The target is a bacterial PaaI family thioesterase.

Target sequence: MASSDNRRDSPLGHHLGFEPSVVDDEHAVQRLLIQPHHTNPTGAIHGGVIIALADNLATAMAGRANAGSAAEGKFMVGVDLHAVMLRNQQGGTITAESRVVRRGRRVTVIRTIVSGDDGKALAEVTTTHIPA

Starting minibinder sequence: SPNYDGKTVEELKEALRREMPEILGVLNYLRRNAGDSSNAEELADLAEFARKALDKFGLEYDPDTNAIVIKPGVDRKLVRALLREVLRDMRAQ

In silico complex, binder last:
């Protein structure tokens, strides 16, 4: 797809092995099967990997939320990321779900929850995006 | 018609719930093996399998975005209802 928007697959996501997302009109889900290179020496998932999955999906979602708005066609730049790290797990699968919280004229806010194998939140991440 | 390919909405939800894990597995395999010319025919067959499987539900895989999305021109209300089941299952498991 010849697109300049936020939805384009990222090289980082490809490198880290993010699975295809599943997207409806208002939210998206994306999973990652944790491999050894995602973990610290204790086997716990690096917090940066959890945040990378959340930020990747939220960035794509900000672009989709931009469709049909005054900012349509512009790259939505992430200008703030706030993460609350709640839990971790040893290996397994983590699942990010992003939802649009706010679609304003010049600001889009996305909330992403990353869950572990038991369905409990590992992190809650809020990102703020503005058109470039 | 409210029935996609002669099936009720509930039948389609159950079928999609059952099939999505395999479809995602195939898509992940294709992504990992992109550019491997030694298996080109097998990769093409799997890509066509995934395309057909998604098409039954009004869905398509967009490799540029690495996303499964709702196809243009389909009954979006119906397909969103199907997707809610999958998204719920992914969160629970």
């Amino acid at each position: 797809m010849a697109s300049s928007d936020n939805r384009r697959d990222s090289p980082l996501g490809h490198h880290l092995g993010f699975e295809p997302s599943v997207v409806d009109d208002e939210h998206a889900v994306q999973r990652l099967l944790i491999q050894p290179h995602h973990t610290n020496p204790t086997g716990a998932i690096h917090g940066g990997v959890i945040i990378a999955l959340a930020d990747n999906l939220a960035t794509a979602m900000a672009g989709r939320a931009n469709a049909g708005s005054a900012a349509e066609g512009k790259f939505m730049v992430g200008v703030d990321l706030h993460a609350v790290m709640l839990r971790n797990q040893q290996g397994g699968t983590i699942t990010a779900e992003s939802r649009v919280v706010r679609r304003g004229r010049r600001v889009t806010v996305i909330r992403t929850i990353v869950s572990g194998d038991d369905g409990k939140a590992l992190a809650e991440v809020t990102t703020t995006h503005i058109p470039a | 018609s409210p029935n996609y390919d002669g099936k009720t909405v509930e039948e389609l939800k159950e079928a999609l719930r059952r099939e999505m894990p395999e479809i995602l597995g195939v898509l992940n395999y294709l992504r990992r093996n992109a550019g491997d010319s030694s298996n080109a025919e097998e990769l093409a067959d799997l890509a066509e399998f995934a395309r057909k499987a998604l098409d039954k539900f009004g869905l398509e895989y967009d490799p540029d975005t690495n996303a499964i999305v709702i196809k243009p021109g389909v009954d979006r209300k119906l397909v969103r209802a199907l997707l809610r089941e999958v998204l719920r299952d992914m969160r629970a498991q």

Nothing here has been measured in a lab: every structure and every effect on binding is a model's prediction.

## Round 1: A67V

A67V has no appreciable effect on predicted binding. Ala67, on the binder's second strand, only grazes the target's Ser21, Val23 and Arg64. Valine brings target Val22 within reach too, but its contacts are just as faint, which may be why the extra bulk earns nothing. The starting design stays.

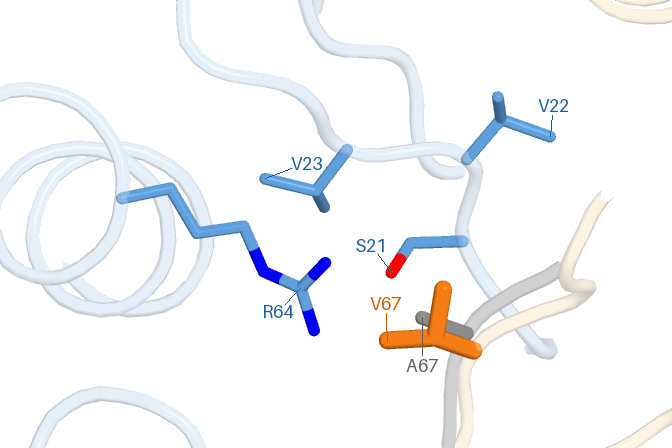
A67V, with the old side chain in gray, the new one in orange, and target Ser21, Val22, Val23 and Arg64 in blue. Dashes in these pictures mark polar contacts in a single prediction; the discussion ignores those that don't recur across predictions.

## Round 2: A67L+L83I+R91M

Following A67L+L83I+R91M, predicted binding is sharply reduced. The binder's Leu67 rests against target Val23, while position 83, on its third helix, moves from target Asp24 to Val22. In the binder's tail, Met91 touches target Thr95 and Glu97 but cannot keep arginine's salt bridge to Glu97. That lost charge pair is a plausible culprit, though the mutations come together and none can be singled out. All are dropped.

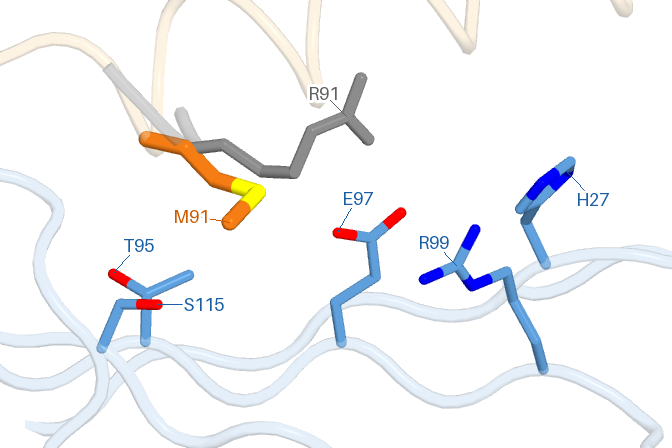
R91M beside target Thr95, Glu97 and Arg99.

## Round 3: D64M

The D64M variant's computed binding parallels that of the best design so far. Asp64, in a binder loop, forms a backbone-to-backbone hydrogen bond with target Asp9, and that bond survives the change of side chain. Methionine adds a contact with target Arg8 to no evident benefit, so Asp64 stays.

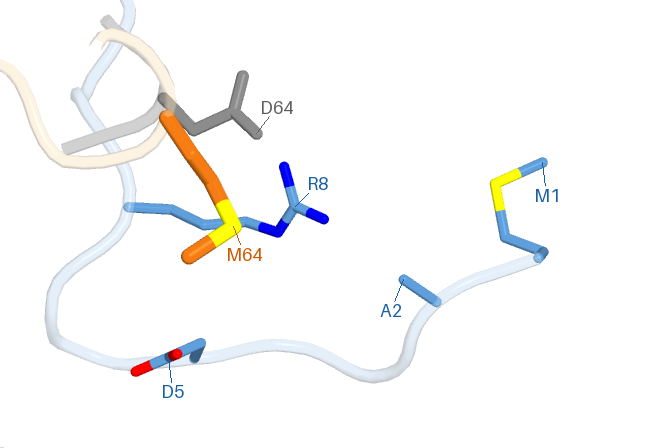
D64M near target Met1, Ala2, Asp5 and Arg8.

## Round 4: N66L

When N66L is modeled, the complex is severely destabilized. Asn66, on the binder's second strand, sits against target Asp9 and Pro20 and pairs its backbone with target Ser21. Its side chain also hydrogen-bonds to the backbone of target Phe18 and Glu19. Leucine is similar in size but has no polar group to make those side-chain bonds. The model cannot place this variant reliably, so that explanation rests on the old contacts alone. The mutation is discarded.

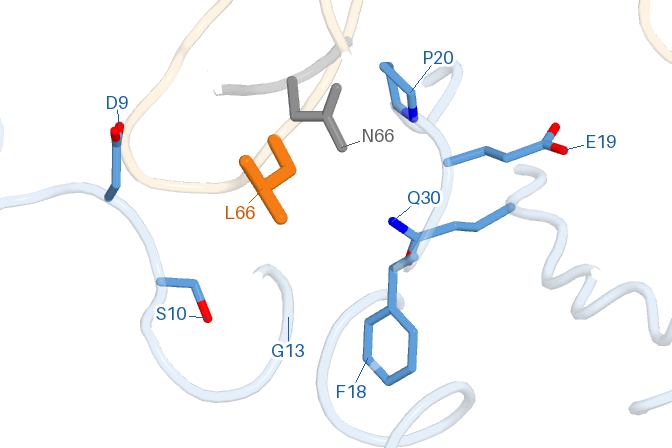
N66L among target Asp9, Phe18, Glu19 and Pro20.

## Round 5: A67H

Taken alone, the A67H variant is predicted to bind less tightly than the best design so far. Where the binder's alanine hardly reaches the target, histidine leans on target Arg7 and Val23 and hydrogen-bonds to Arg64. Meanwhile the binder's third helix trades contacts, losing its hold on target Asp25. Accommodating the ring may cost more than its new contacts return, and Ala67 stays.

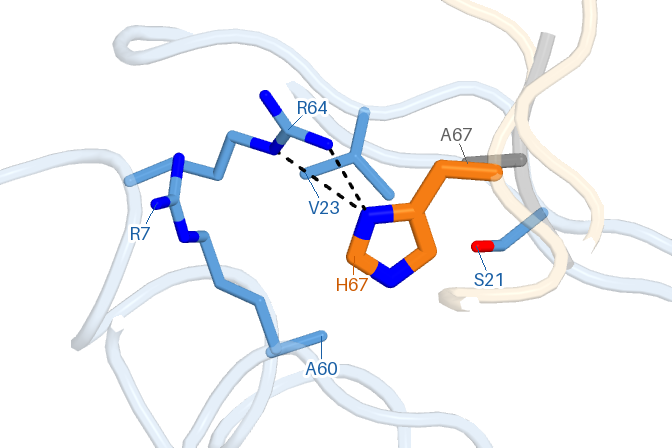
A67H with target Arg7, Ser21, Val23 and Arg64.

## Round 6: D62L

D62L is expected to leave binding about as it is. Neither aspartate nor leucine makes a lasting target contact from this spot on the binder's first strand. Elsewhere, binder Arg84 gains a salt bridge to target Asp24 while some nearby packing is lost, with no clear net effect. The mutation is not kept.

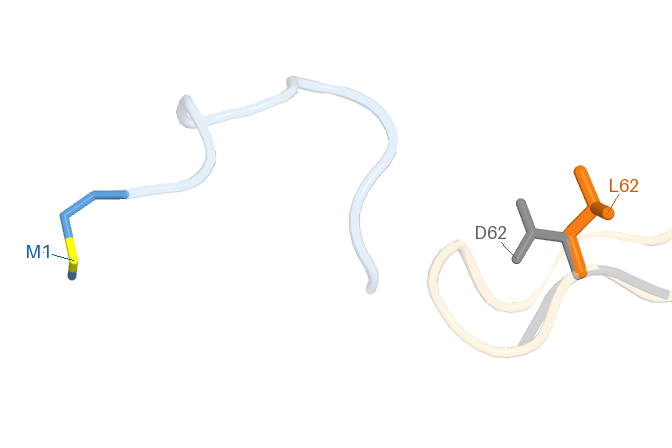
D62L with target Met1.

## Round 7: A92S

A92S makes no real difference to predicted binding. Ala92, near the binder's C-terminus, just brushes target Asp117, and serine finds no regular partner. There seems to be little at stake here, and the starting design carries on.

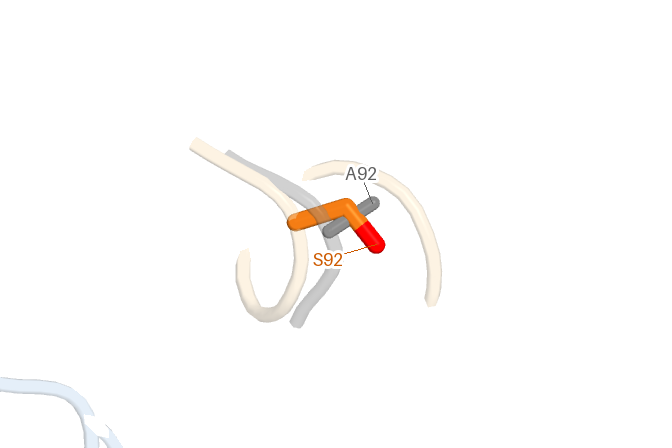
A92S, with no target residue close enough to draw.

## Round 8: N66R

Following N66R, modeled binding to the target is reduced. The binder's Arg66 preserves the backbone pairing with target Ser21 and still lies against Asp9 and Pro20, but the hydrogen bonds to the backbone of target Phe18 and Glu19 disappear. Arginine can donate hydrogen bonds, yet its long side chain probably puts the donors out of position. Asn66 is retained.

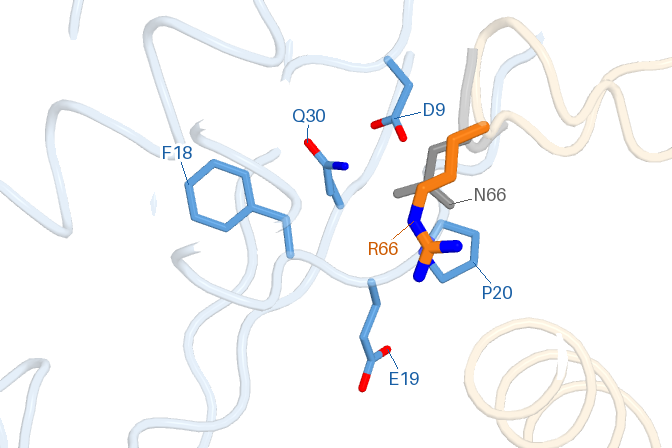
N66R among target Asp9, Phe18, Glu19 and Pro20.

## Round 9: I68M

In the predictions, the I68M variant underperforms the best design so far. Ile68, on the binder's second strand, pairs its backbone with target Ser21 and Val23 and sets its side chain against Val22. Methionine keeps the Ser21 and Val22 contacts but loses the bond to Val23. Isoleucine branches close to the backbone, which favors a strand shape, so the more flexible methionine may support the pairing less well. Ile68 stays.

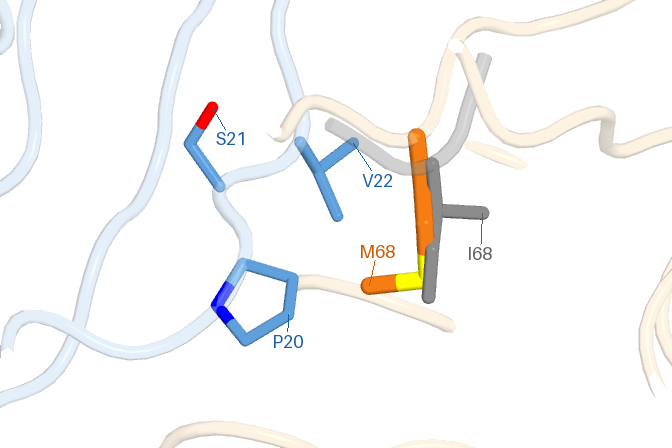
I68M beside target Pro20, Ser21 and Val22.

## Round 10: L83Y

When L83Y is modeled, the stability of the complex is essentially unaffected. The binder's Leu83 touches target Asp24, whereas tyrosine hydrogen-bonds to that residue and lies against target Val22. However, binder Met90 loses touch with Val22, and binder Leu87 with target His27. The gains and losses may cancel, and Leu83 remains.

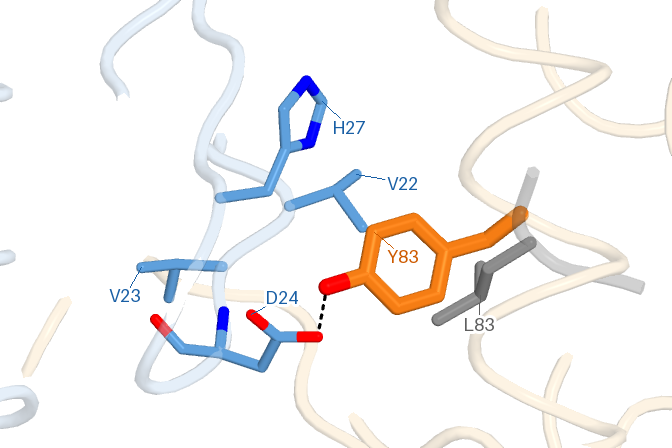
L83Y with target Val22, Val23, Asp24 and His27.

## Round 11: L87F

On its own, L87F is predicted to make the binder hold the target more tightly. Leu87, on the binder's third helix, covers target Val22, His27 and Val29. Phenylalanine keeps all of these and extends to target Asp24. Its broad, flat ring probably covers this largely hydrophobic face of the target's sheet more fully. Hydrogen bonds also appear from binder Arg31 to target His14 and from binder Thr65 to target Arg64. This becomes the best design so far.

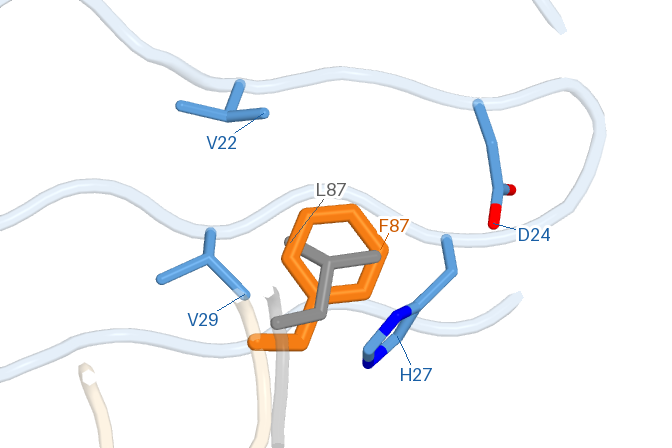
L87F against target Val22, Asp24, His27 and Val29.

## Round 12: I68T

I68T is expected to weaken binding relative to the L87F design. Like isoleucine, the binder's Thr68 pairs with target Ser21 and Val23 and touches Val22, although binder Asn66 loses its bond to target Phe18. Threonine is branched too, but smaller and polar. Together with I68M, this suggests that the position needs both isoleucine's shape and its hydrophobic bulk. The mutation is dropped.

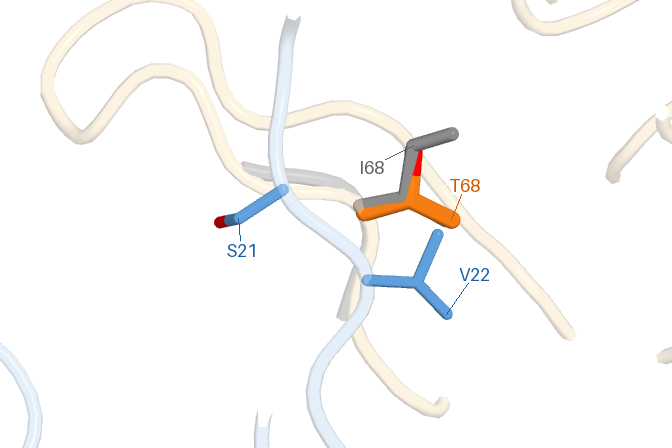
I68T beside target Ser21 and Val22.

## Round 13: P2V

P2V has no notable effect on computed binding. Position 2 lies in the binder's N-terminal loop, where neither proline nor valine consistently meets the target. Pro2 stays.

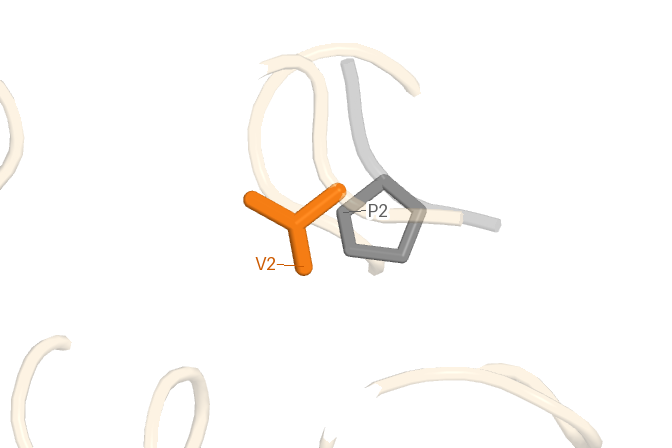
P2V, with no target residue near enough to show.

## Round 14: V74A

Following V74A, predicted binding is practically unaltered. Neither side chain engages the target from this binder loop. The hydrogen bonds to target His14 and Arg64 that appeared with L87F vanish, hinting that they are not the main source of that gain. Val74 is kept.

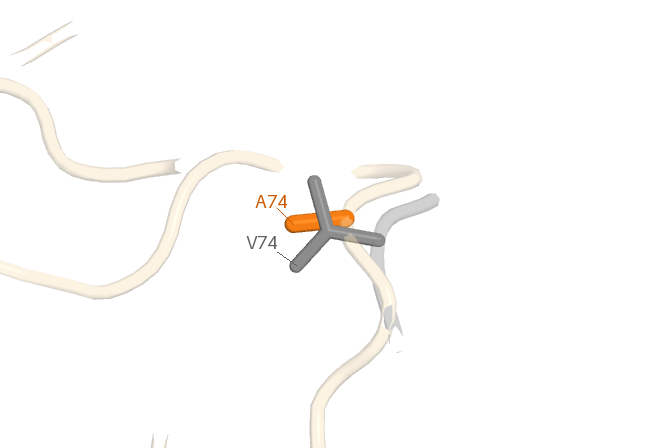
V74A, with no target residue in drawing range.

## Round 15: L12A+L30I+R31N

The L12A+L30I+R31N variant outperforms the best design so far in predicted binding. All three positions are on the binder's first helix, and 12 and 30 have no stable target contact before or after. Binder Arg31 gives up a salt bridge to target Asp9, packing against His14, and hydrogen bonds to His14 and the Phe18 backbone. In its place, Asn31 simply rests against target Arg8.

The contacts do not explain the gain. The helix might settle better within the binder, but no single mutation can take the credit. All three are carried forward with L87F.

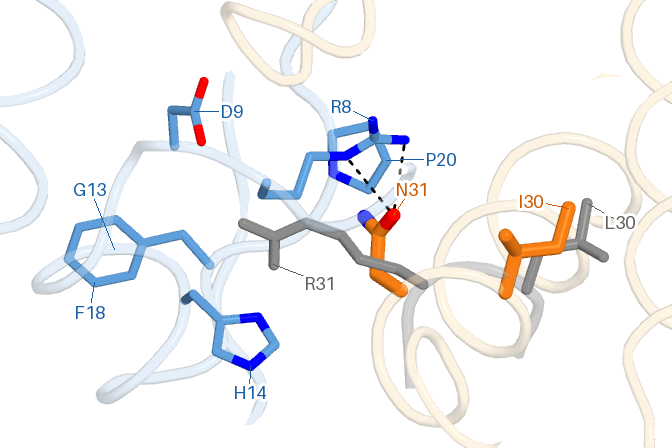
R31N and L30I near target Arg8, Asp9, His14 and Phe18.

## Round 16: D62E

When D62E is modeled, the complex is destabilized. The binder's Asp62 now skims target Arg64, and the longer glutamate forms a salt bridge with it. But the binder shifts on the target, and among other changes its Asn66 loses the bond to target Phe18 and its Phe87 leaves target Asp24. The new bridge seems to come at the price of a poorer overall fit, so Asp62 stays.

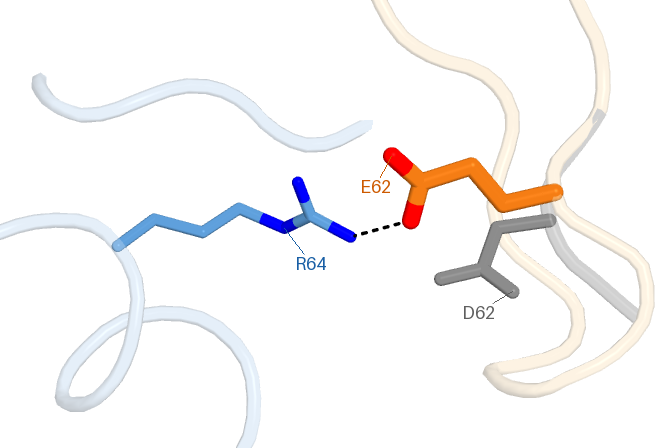
D62E with target Arg64.

## Round 17: N66D

Taken alone, the N66D variant is predicted to bind more loosely than the best design so far. The binder's Asp66 still touches target Pro20 and pairs with Ser21, but the hydrogen bond to the target's Phe18 backbone is gone. Aspartate has nearly the shape of asparagine without its donor NH2 group, and it brings a negative charge near target Glu19. With the leucine and arginine results, this points to a need for a short hydrogen-bond donor. Asn66 remains.

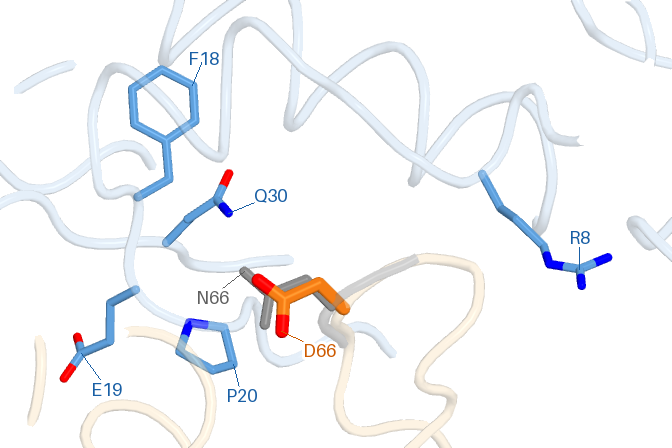
N66D among target Arg8, Phe18, Glu19 and Pro20.

## Round 18: I70R

I70R is expected to improve binding. Ile70, on the binder's second strand, lies against target Asp24, while arginine makes only glancing contact with target Val23 and Ala67. The new contacts arise elsewhere: binder Asn28 meets target Pro20, binder Arg76 hydrogen-bonds to the backbone of target Ala67, and binder Arg80 reaches target Glu26. A positive charge may suit the target's acidic Asp24 to Glu26 loop better than a greasy side chain does, though Arg70 itself forms no salt bridge. The mutation is kept.

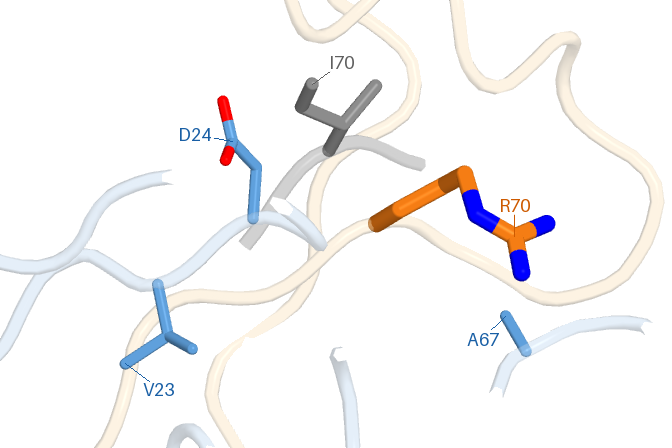
I70R near target Val23, Asp24 and Ala67.

## Round 19: R32Q

R32Q leaves predicted binding about the same. Neither arginine nor glutamine keeps up a target contact from this position on the binder's first helix, so the charge appears dispensable. The mutation is not adopted.

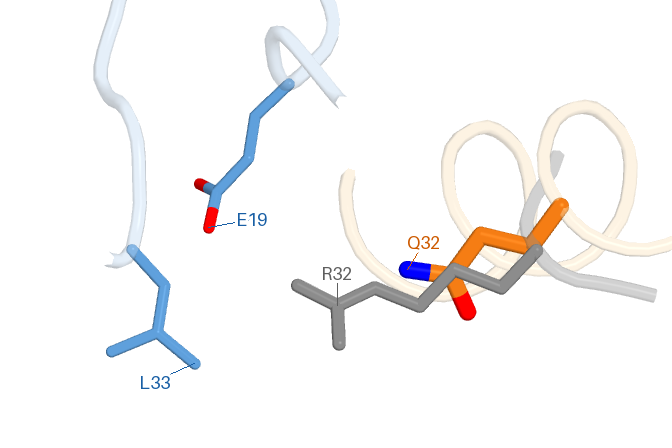
R32Q with target Glu19 and Leu33.

## The final design

The best design overall carries L12A+L30I+R31N+I70R+L87F. It is predicted to bind far better than the starting design, and the model is confident in its interface.

Final sequence: SPNYDGKTVEEAKEALRREMPEILGVLNYINRNAGDSSNAEELADLAEFARKALDKFGLEYDPDTNAIVRKPGVDRKLVRALLREVFRDMRAQ

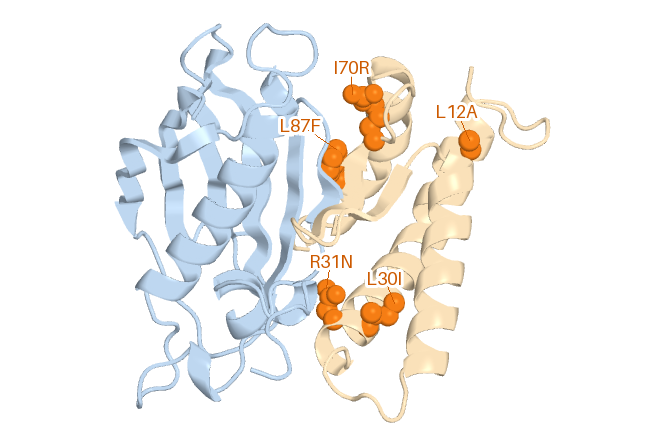
The final complex, with the target in pale blue, the binder in pale orange, and side chains that differ from the start as orange spheres.

## What this target wants

The predictions favor a binder that lays a strand alongside target Ser21 to Val23. Binder positions 66 and 68 carry that pairing. Asparagine suits 66, apparently because its short amide bonds to the target's Phe18 backbone, and isoleucine at 68 offers a branched, hydrophobic partner for target Val22. Nearby, the binder's Leu24, Leu27, Asn28 and Tyr61 gather around target Pro20.

They also favor hydrophobic cover for target Val22 and Val29. The binder's Leu83, Phe87 and Met90 supply it between them, with the aromatic ring at 87 preferred over leucine. Complementary charges line the rim: binder Arg80 pairs with target Asp25 and Glu26, binder Arg91 with target Glu97, and, in the final design, binder Asp62 with target Arg64. Near the target's acidic loop, arginine does better than isoleucine at binder position 70.

On the binder, the predictions argue against leucine, arginine or aspartate at 66, methionine or threonine at 68, histidine at 67, glutamate at 62, and the combination A67L+L83I+R91M. An added hydrogen bond or salt bridge can come with weaker predicted binding, so judge each new contact by what happens to the rest of the interface.